# Reshaping a nanobody against a plasmid maintenance killer protein

We begin with a nanobody that rests all three of its binding loops on the plasmid maintenance system killer protein of Posidoniimonas corsicana. The structures and binding effects here are all model predictions, so experiments might show something different.

The target: MEVRHVDSDLEDAERNPEYRGALDRKRLRDFRKVMNVLRQVSNETELLRFRSLNYERLKGKRKHEHSVRTNKQWRLIFEIEKRGGPNNNVLVIKGIEDYH

The starting nanobody: QVQLVESGGGLVQAGGSLRLSCAASERTFSLGLMGWFRQAPGKEREFVAAISASGRTTDYADSVKGRFTISRDNNKNTISLQMNSLKPEDTAVYYCAASRLFGLSVDEDIFKHWGQGTQVTVSS

In silico complex, binder last:
Amino acid sequence: MEVRHVDSDLEDAERNPEYRGALDRKRLRDFRKVMNVLRQVSNETELLRFRSLNYERLKGKRKHEHSVRTNKQWRLIFEIEKRGGPNNNVLVIKGIEDYH
Amino acid sequence: QVQLVESGGGLVQAGGSLRLSCAASERTFSLGLMGWFRQAPGKEREFVAAISASGRTTDYADSVKGRFTISRDNNKNTISLQMNSLKPEDTAVYYCAASRLFGLSVDEDIFKHWGQGTQVTVSS
């Protein structure tokens, strides 16, 4: 899917092999693995095929947010920007948060 | 238990400047995204500014763009808000907040930790 970063530090973390920032090596590796999957799928419902990602929509006041796990402790938060077709949606990457 | 303590509030004339500071009981680097919110009497609390964990990415409410600057000193475990060209409409209690998000969001619900607030009053 098309991806847009709202945080330039996370964009740098995904794309820059020389990245030195807020994410340690383990979180960086896990983040990059998940980003590769997000870029390869055609739509968000395909994420359900990746059981380890535990794709879900958040609830309550956060119901516009979606998550996938990067590991047992951390999850990637994104929103979906609709662009007039089921396969034209854009993933808006918000960040990585402590799930527990 | 994280604790956030705001300081630097007070009374200032319109057109003046004020610098708010927020001290954290944990390293600010580990607190992730931090920011400032404000609440005027009789109004809902509103977003003012946010800064990413690294300090590289910032965002501002439209009403303060060009006048306010958020900054972060992870060595001193502080964030700051430099407020210039103050207007009576900026009068509010200002709150420091932290999210443990490594990213950027202006959504109040992602911020899990809050200070007690500091009063800023701008007189005409």

We number each chain sequentially, without an antibody scheme. In CDR1, binder Phe29 leans on target Ala22. In CDR2, Ser54, Arg56 and Thr57 make polar contacts with the target's acidic stretch from Asp7 to Asp12. In CDR3, Leu101, Phe102 and Leu104 lie along the target strand from Lys94 to Glu97, while the later part of CDR3 faces target Lys61, Arg62, His64 and Glu65. We compare each design with the best so far, called the reference, beginning with this one.

Design 1. We start with Phe102→Glu. The binder's ring sits against target Ala22, Leu23 and Trp74, and its backbone hydrogen-bonds to that of Ile96. The edit probably impairs predicted binding severely. No reliable pose emerges, but a carboxylate is presumably costly to bury among such nonpolar neighbours.

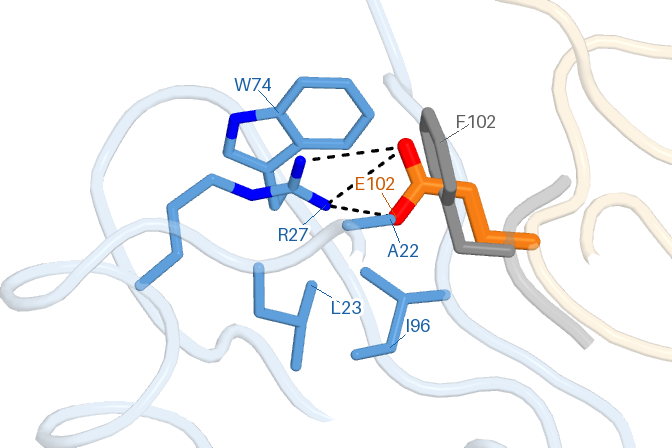
Phe102→Glu with target Ala22, Leu23, Arg27, Trp74 and Ile96; the old side chain is gray, the new one orange and target residues blue. These views use one predicted model apiece and draw its polar contacts as dashes; the discussion ignores those that don't recur across predictions.

Design 2. Next we pair Phe102→Leu, at that same patch, with Gly103→Ala, where the glycine grazes target Asp7, Leu10, Lys94 and Gly95. All told, this variant is predicted to bind far more weakly. It cannot be placed with confidence. Leucine may fill the patch poorly, or the added methyl may crowd the strand; we cannot separate the two.

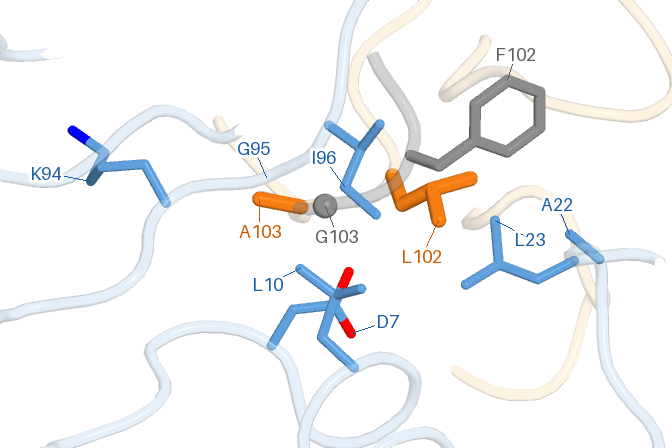
Phe102→Leu and Gly103→Ala with target Asp7, Ala22, Leu23, Lys94 and Gly95.

Design 3. Phe29→Ser removes the CDR1 ring resting on target Ala22. With this edit, the binder likely ranks alongside the reference in predicted binding. Serine makes no lasting contact, so the ring seems to contribute little. We keep Phe29.

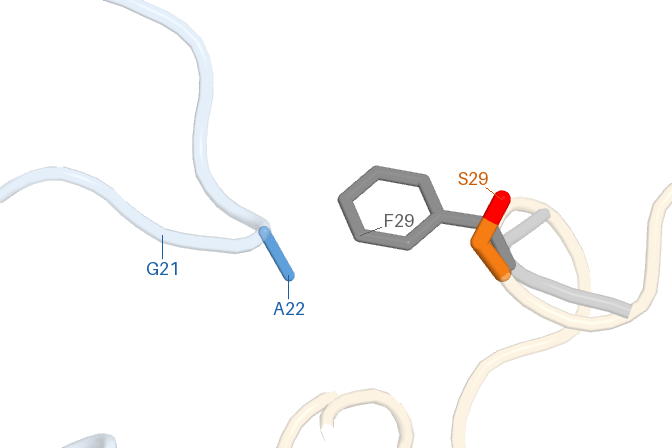
Phe29→Ser beside target Gly21 and Ala22.

Design 4. Ser52→Trp enlarges a CDR2 residue that just brushes target Asp7. If this edit is made, binding is expected to be much poorer. We get no trustworthy pose, and the likely explanation is that an indole has no room here.

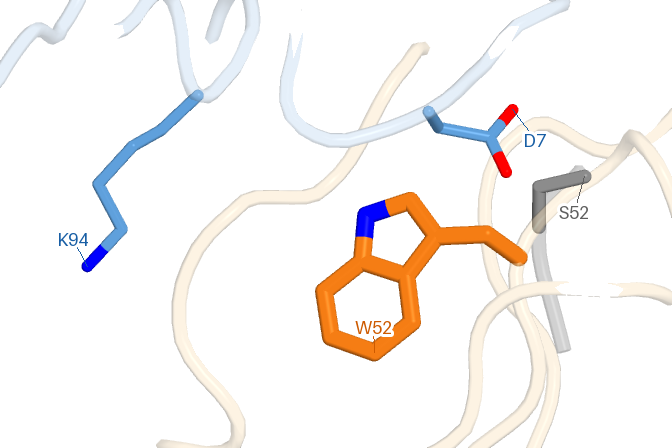
Ser52→Trp with target Asp7 and Lys94.

Design 5. Asp109→Ala takes the charge off a CDR3 residue lying against target Lys61. The edit appears to improve modelled binding, and this becomes the reference. Ala109 now rests on target Arg62. The aspartate had no salt bridge there, so perhaps it paid for shedding water and gained little in return.

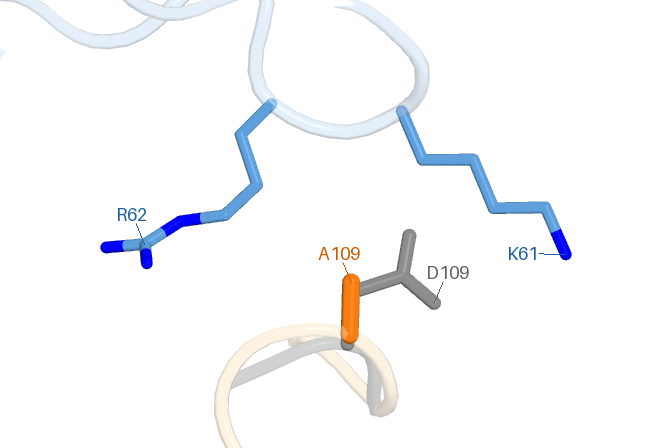
Asp109→Ala beside target Lys61 and Arg62.

Design 6. Now we combine Leu101→Phe and Ile110→Val. The leucine contacts target Gly95, Ile96 and Glu97, and the isoleucine contacts Arg62. The pair probably improves predicted binding, and we carry both forward. Phe101 covers target Ile77, Lys94, Gly95 and Glu97, while Val110 only skims Arg62 and Glu65. Binder Ser52 and Ser54 also pick up hydrogen bonds to target Asp9. The ring's broader reach is a plausible cause, though this design alone cannot assign credit.

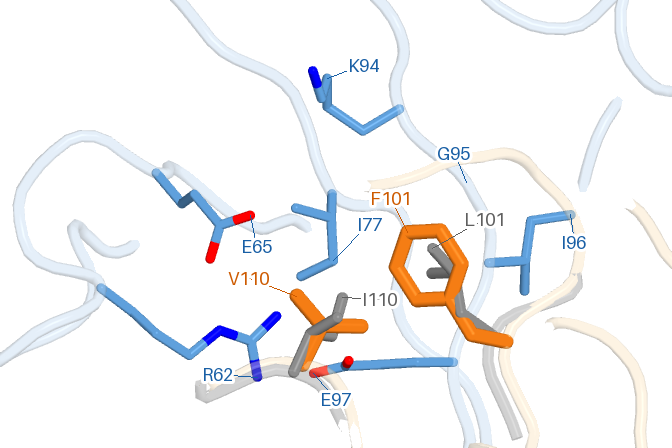
Leu101→Phe and Ile110→Val with target Arg62, Glu65, Ile77 and Lys94 through Glu97.

Design 7. Val110→Phe puts a ring where valine lightly meets target Arg62 and Glu65. All told, the variant is computed to bind much more weakly. No dependable pose is found. Light contact need not mean spare room, and the ring may push CDR3 out of place.

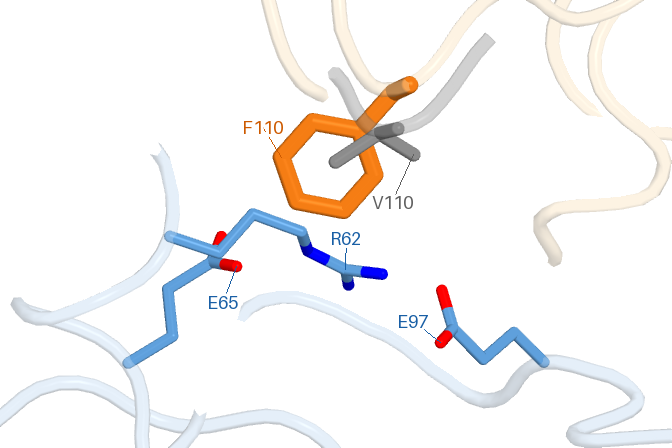
Val110→Phe with target Arg62, Glu65 and Glu97.

Design 8. Gly103→Tyr adds a side chain where the binder passes close to target Asp7, Lys94 and Gly95. With it, the binder is predicted to rank far below the reference. Its placement is uncertain. Both flanking residues normally hydrogen-bond to the target's backbone, and bulk between them could prise that pairing apart.

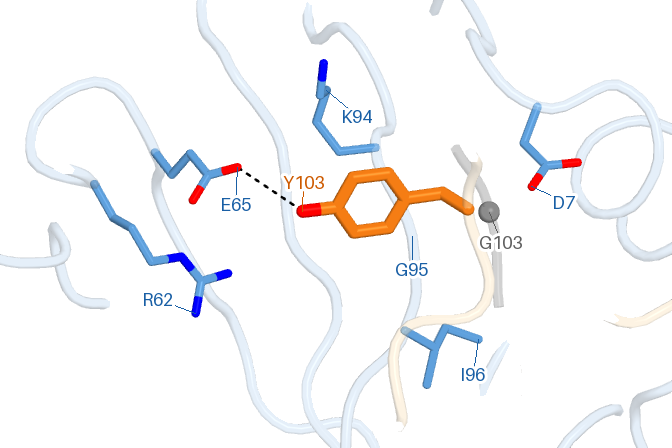
Gly103→Tyr with target Asp7, Arg62, Glu65 and Lys94 through Ile96.

Design 9. Here Phe29→Tyr, at the contact with target Gly21 and Ala22, comes with Gly103→Pro, beside Asp7, Lys94 and Gly95. If both are made, modelled binding is likely to be far poorer. There is no convincing pose to inspect. Proline could distort the CDR3 backbone, although the pair alone does not tell us which edit is responsible.

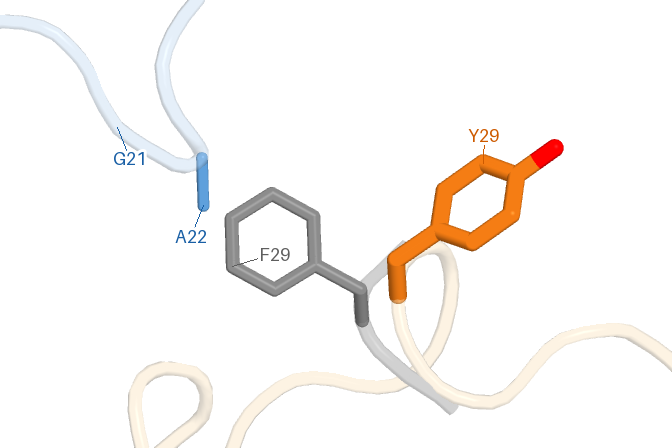
Phe29→Tyr, laid onto the reference pose, with target Gly21 and Ala22.

Design 10. Ser54→Asp replaces a CDR2 serine that hydrogen-bonds to target Asp9. This appears to impair predicted binding. The new carboxylate sits near target Asp7 and Asp9, and both this position and binder Ser52 lose their bonds to Asp9. Charge repulsion is the natural reading.

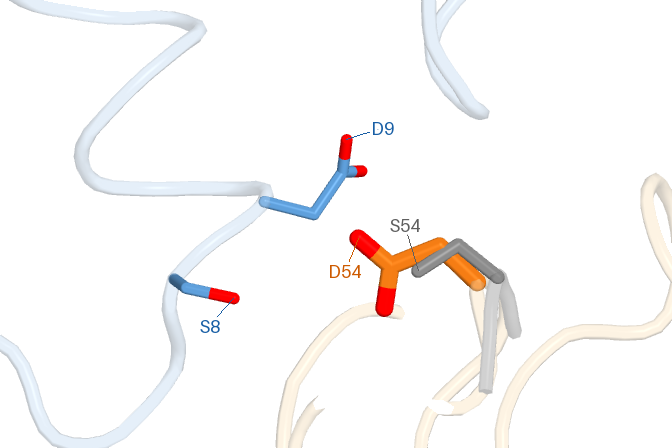
Ser54→Asp beside target Ser8 and Asp9.

Design 11. We take Phe29→Tyr by itself, at the contact with target Gly21 and Ala22. It probably makes no difference to computed binding, and the reference stands. Tyrosine keeps both contacts and adds a hydrogen bond to the Ala22 backbone, without evident benefit. That points to proline as the trouble in design 9.

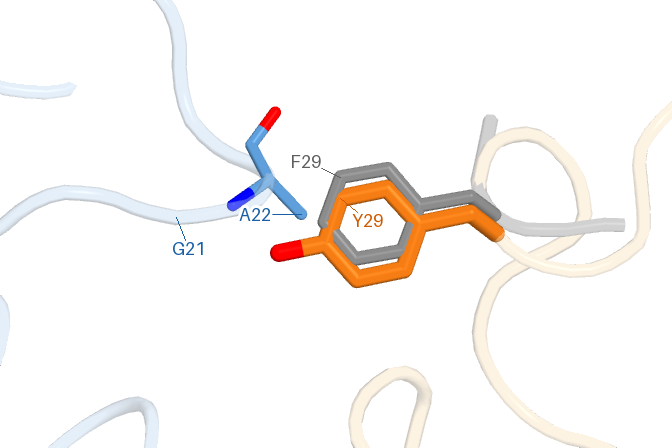
Phe29→Tyr beside target Gly21 and Ala22.

Design 12. Phe101→Met puts a flexible chain in place of the ring on target Ile77, Lys94, Gly95 and Glu97. All told, the variant is predicted to bind about as well, so Phe101 stays. Methionine reaches the same four residues, which may be what matters. Elsewhere, binder Phe102 gains contact with target Arg27, while Phe29 loses target Gly21, and Ser52 and Ser54 lose their bonds to target Asp9.

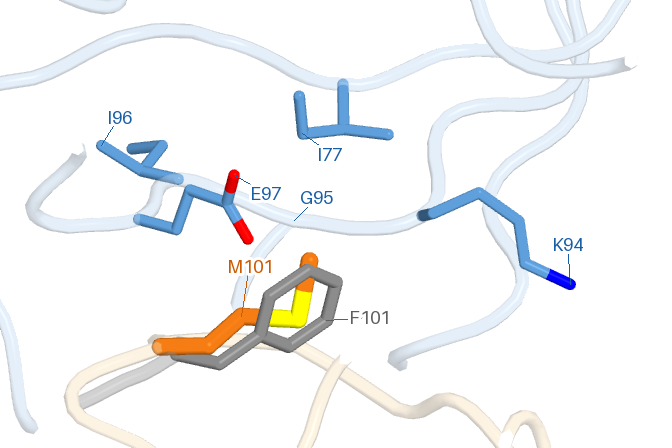
Phe101→Met with target Ile77 and Lys94 through Glu97.

Design 13. Leu104→Val shortens a residue whose backbone pairs with that of target Lys94. With valine, the binder likely ranks below the reference in modelled binding. The pairing survives and valine touches target Asp7, but binder Arg100 loses its backbone hydrogen bond with target Asp98. Branching so near the backbone may alter how the loop lies.

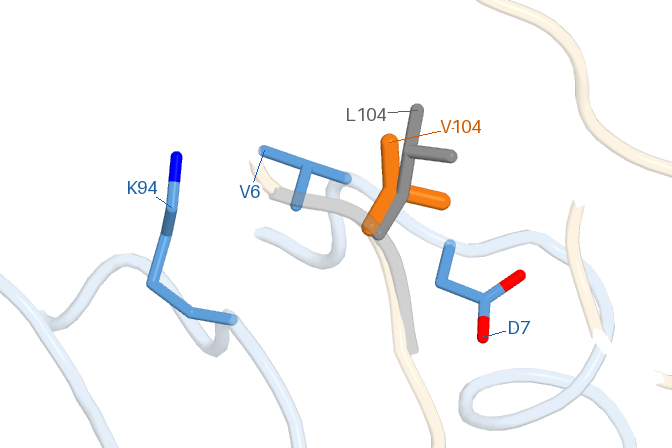
Leu104→Val with target Val6, Asp7 and Lys94.

Design 14. Asp107→Thr changes a CDR3 residue that hydrogen-bonds to target His64 and sits near Glu65. If this edit is made, binding is expected to be better, and we have a new reference. Threonine keeps the hydrogen bond and also nestles against His64. It plausibly preserves the useful contact while relieving repulsion from Glu65.

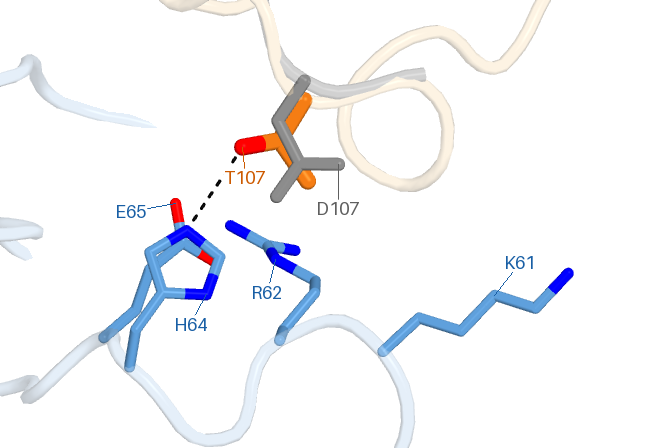
Asp107→Thr with target Lys61, Arg62, His64 and Glu65.

Design 15. Phe101→Leu restores the original residue where the ring covers target Ile77, Lys94, Gly95 and Glu97. It appears to weaken predicted binding. Leucine returns to Gly95, Ile96 and Glu97, giving up Ile77 and Lys94. This isolates a benefit of phenylalanine and, together with methionine, suggests that reaching those two residues counts.

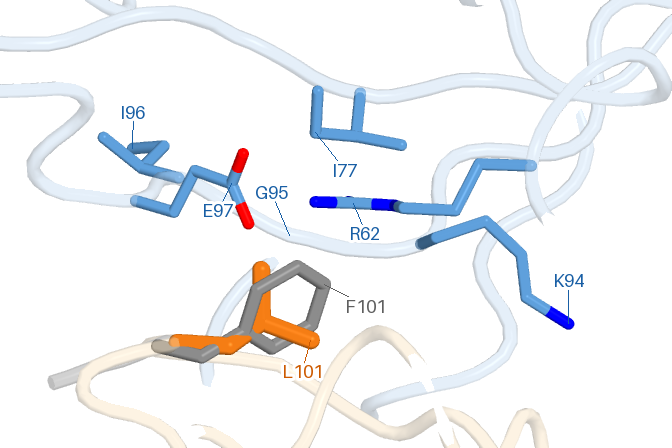
Phe101→Leu with target Arg62, Ile77 and Lys94 through Glu97.

Design 16. Phe101→Trp offers a larger ring to the same surface around target Ile77 and Gly95. It probably impairs modelled binding greatly. No pose can be trusted, so we can only infer that the indole exceeds the available space.

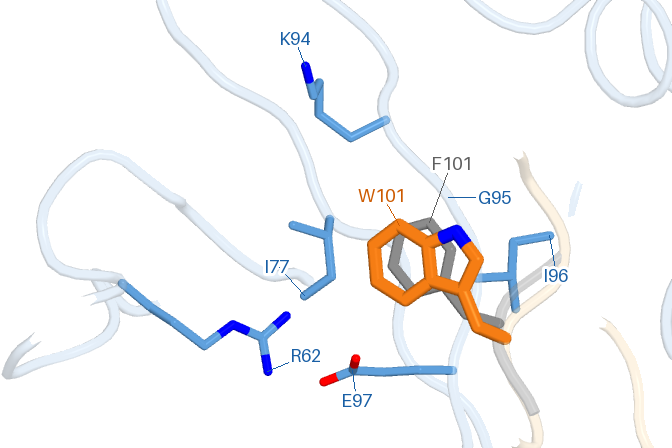
Phe101→Trp with target Arg62, Ile77 and Lys94 through Glu97.

Design 17. We combine Phe29→Thr, at target Gly21 and Ala22, with Thr57→His, where the threonine hydrogen-bonds to target Asp7 and Ser8. All told, this variant is predicted to bind far more weakly. Thr29 hardly reaches Ala22. His57 touches Asp7 and Ser8 but hydrogen-bonds only to Ser8, and binder Arg100 gains contact with target Trp74. Since position 29 tolerated serine, we suspect the lost Asp7 bond, though neither edit is tested alone.

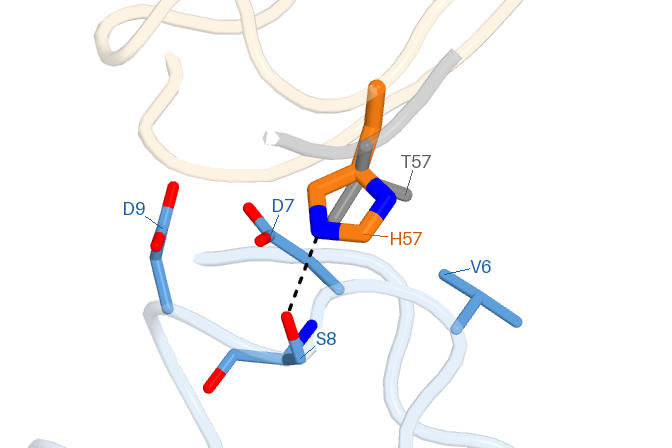
Thr57→His with target Val6, Asp7, Ser8 and Asp9.

Design 18. Ala53→Val alters a CDR2 residue with no consistent target contact, and Val110→Glu alters one that grazes target Arg62, Glu65 and Glu97. With both, the binder is expected to rank far below the reference. Val53 meets target Ala22, and Glu110 forms a salt bridge with Arg62 but lies near Glu65 and Glu97. Repulsion may outweigh the bridge, or Val53 may crowd CDR2.

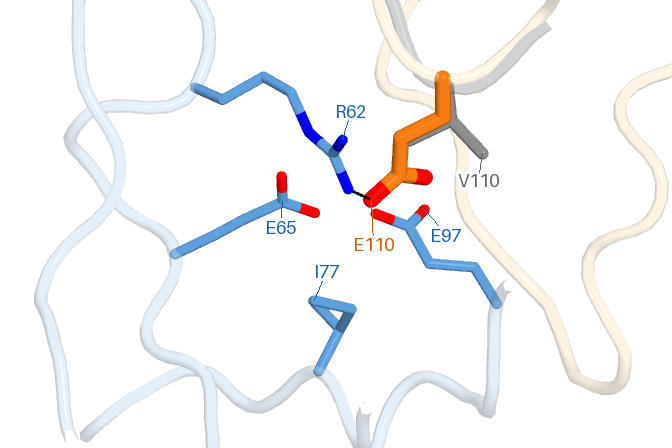
Val110→Glu with target Arg62, Glu65, Ile77 and Glu97.

Design 19. Phe102→Asp puts a short acid in place of the ring on target Ala22, Leu23 and Trp74. If it is made, predicted binding is likely to be much poorer. The binder shifts. Asp102 keeps the backbone pairing with target Ile96, touches Trp74 and Glu97, and makes backbone-mediated hydrogen bonds with Arg27 and Asp98. It loses Ala22 and Leu23, and polar contacts apparently cannot replace that nonpolar fit.

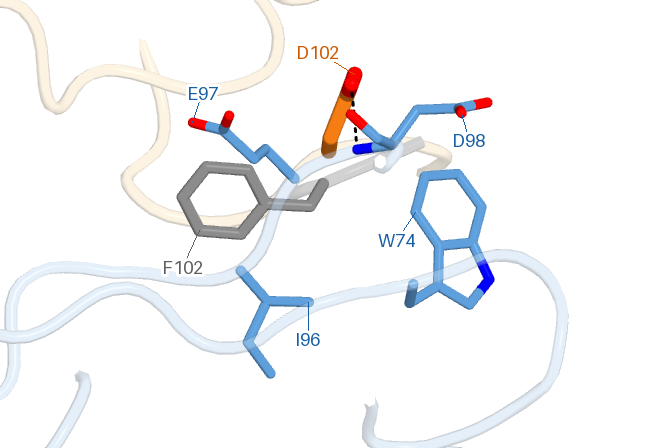
Phe102→Asp, with the reference binder laid onto the variant's pose, beside target Trp74, Ile96, Glu97 and Asp98.

Our best is therefore design 14, carrying Leu101→Phe, Asp107→Thr, Asp109→Ala and Ile110→Val. It is predicted to bind far better than the start, and its interface is modelled with confidence.

Its sequence: QVQLVESGGGLVQAGGSLRLSCAASERTFSLGLMGWFRQAPGKEREFVAAISASGRTTDYADSVKGRFTISRDNNKNTISLQMNSLKPEDTAVYYCAASRFFGLSVTEAVFKHWGQGTQVTVSS

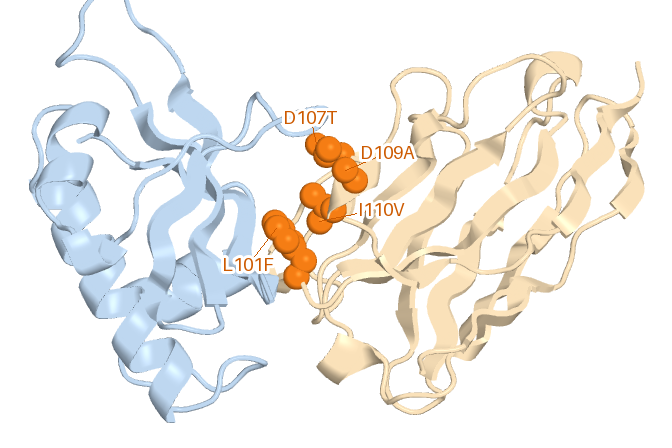
The whole final complex, with the target pale blue, the binder pale orange and side chains that differ from the start as orange spheres.

So what does this target want? The predictions favor a CDR3 that pairs its backbone with target Lys94 and Ile96 and presents well-sized nonpolar side chains. Binder position 102 prefers phenylalanine against target Ala22, Leu23 and Trp74, and acids fare badly there. Position 101 suits phenylalanine or methionine, which reach target Ile77 and Lys94; leucine falls short and tryptophan seems too large. Glycine is favored at 103, and leucine over valine at 104.

Around that core, the predictions favor small, uncharged binder residues: threonine at 107 for target His64, alanine at 109, and a modest aliphatic residue such as valine at 110. In CDR2 they favor keeping Ser54, Arg56 and Thr57 as partners for target Asp7, Ser8 and Asp9, although Arg56 is never varied. Binder position 29 is forgiving, accepting serine or tyrosine. What they advise against is a bulky ring at 52, 103 or 110, and negative charge beside the target's own carboxylates.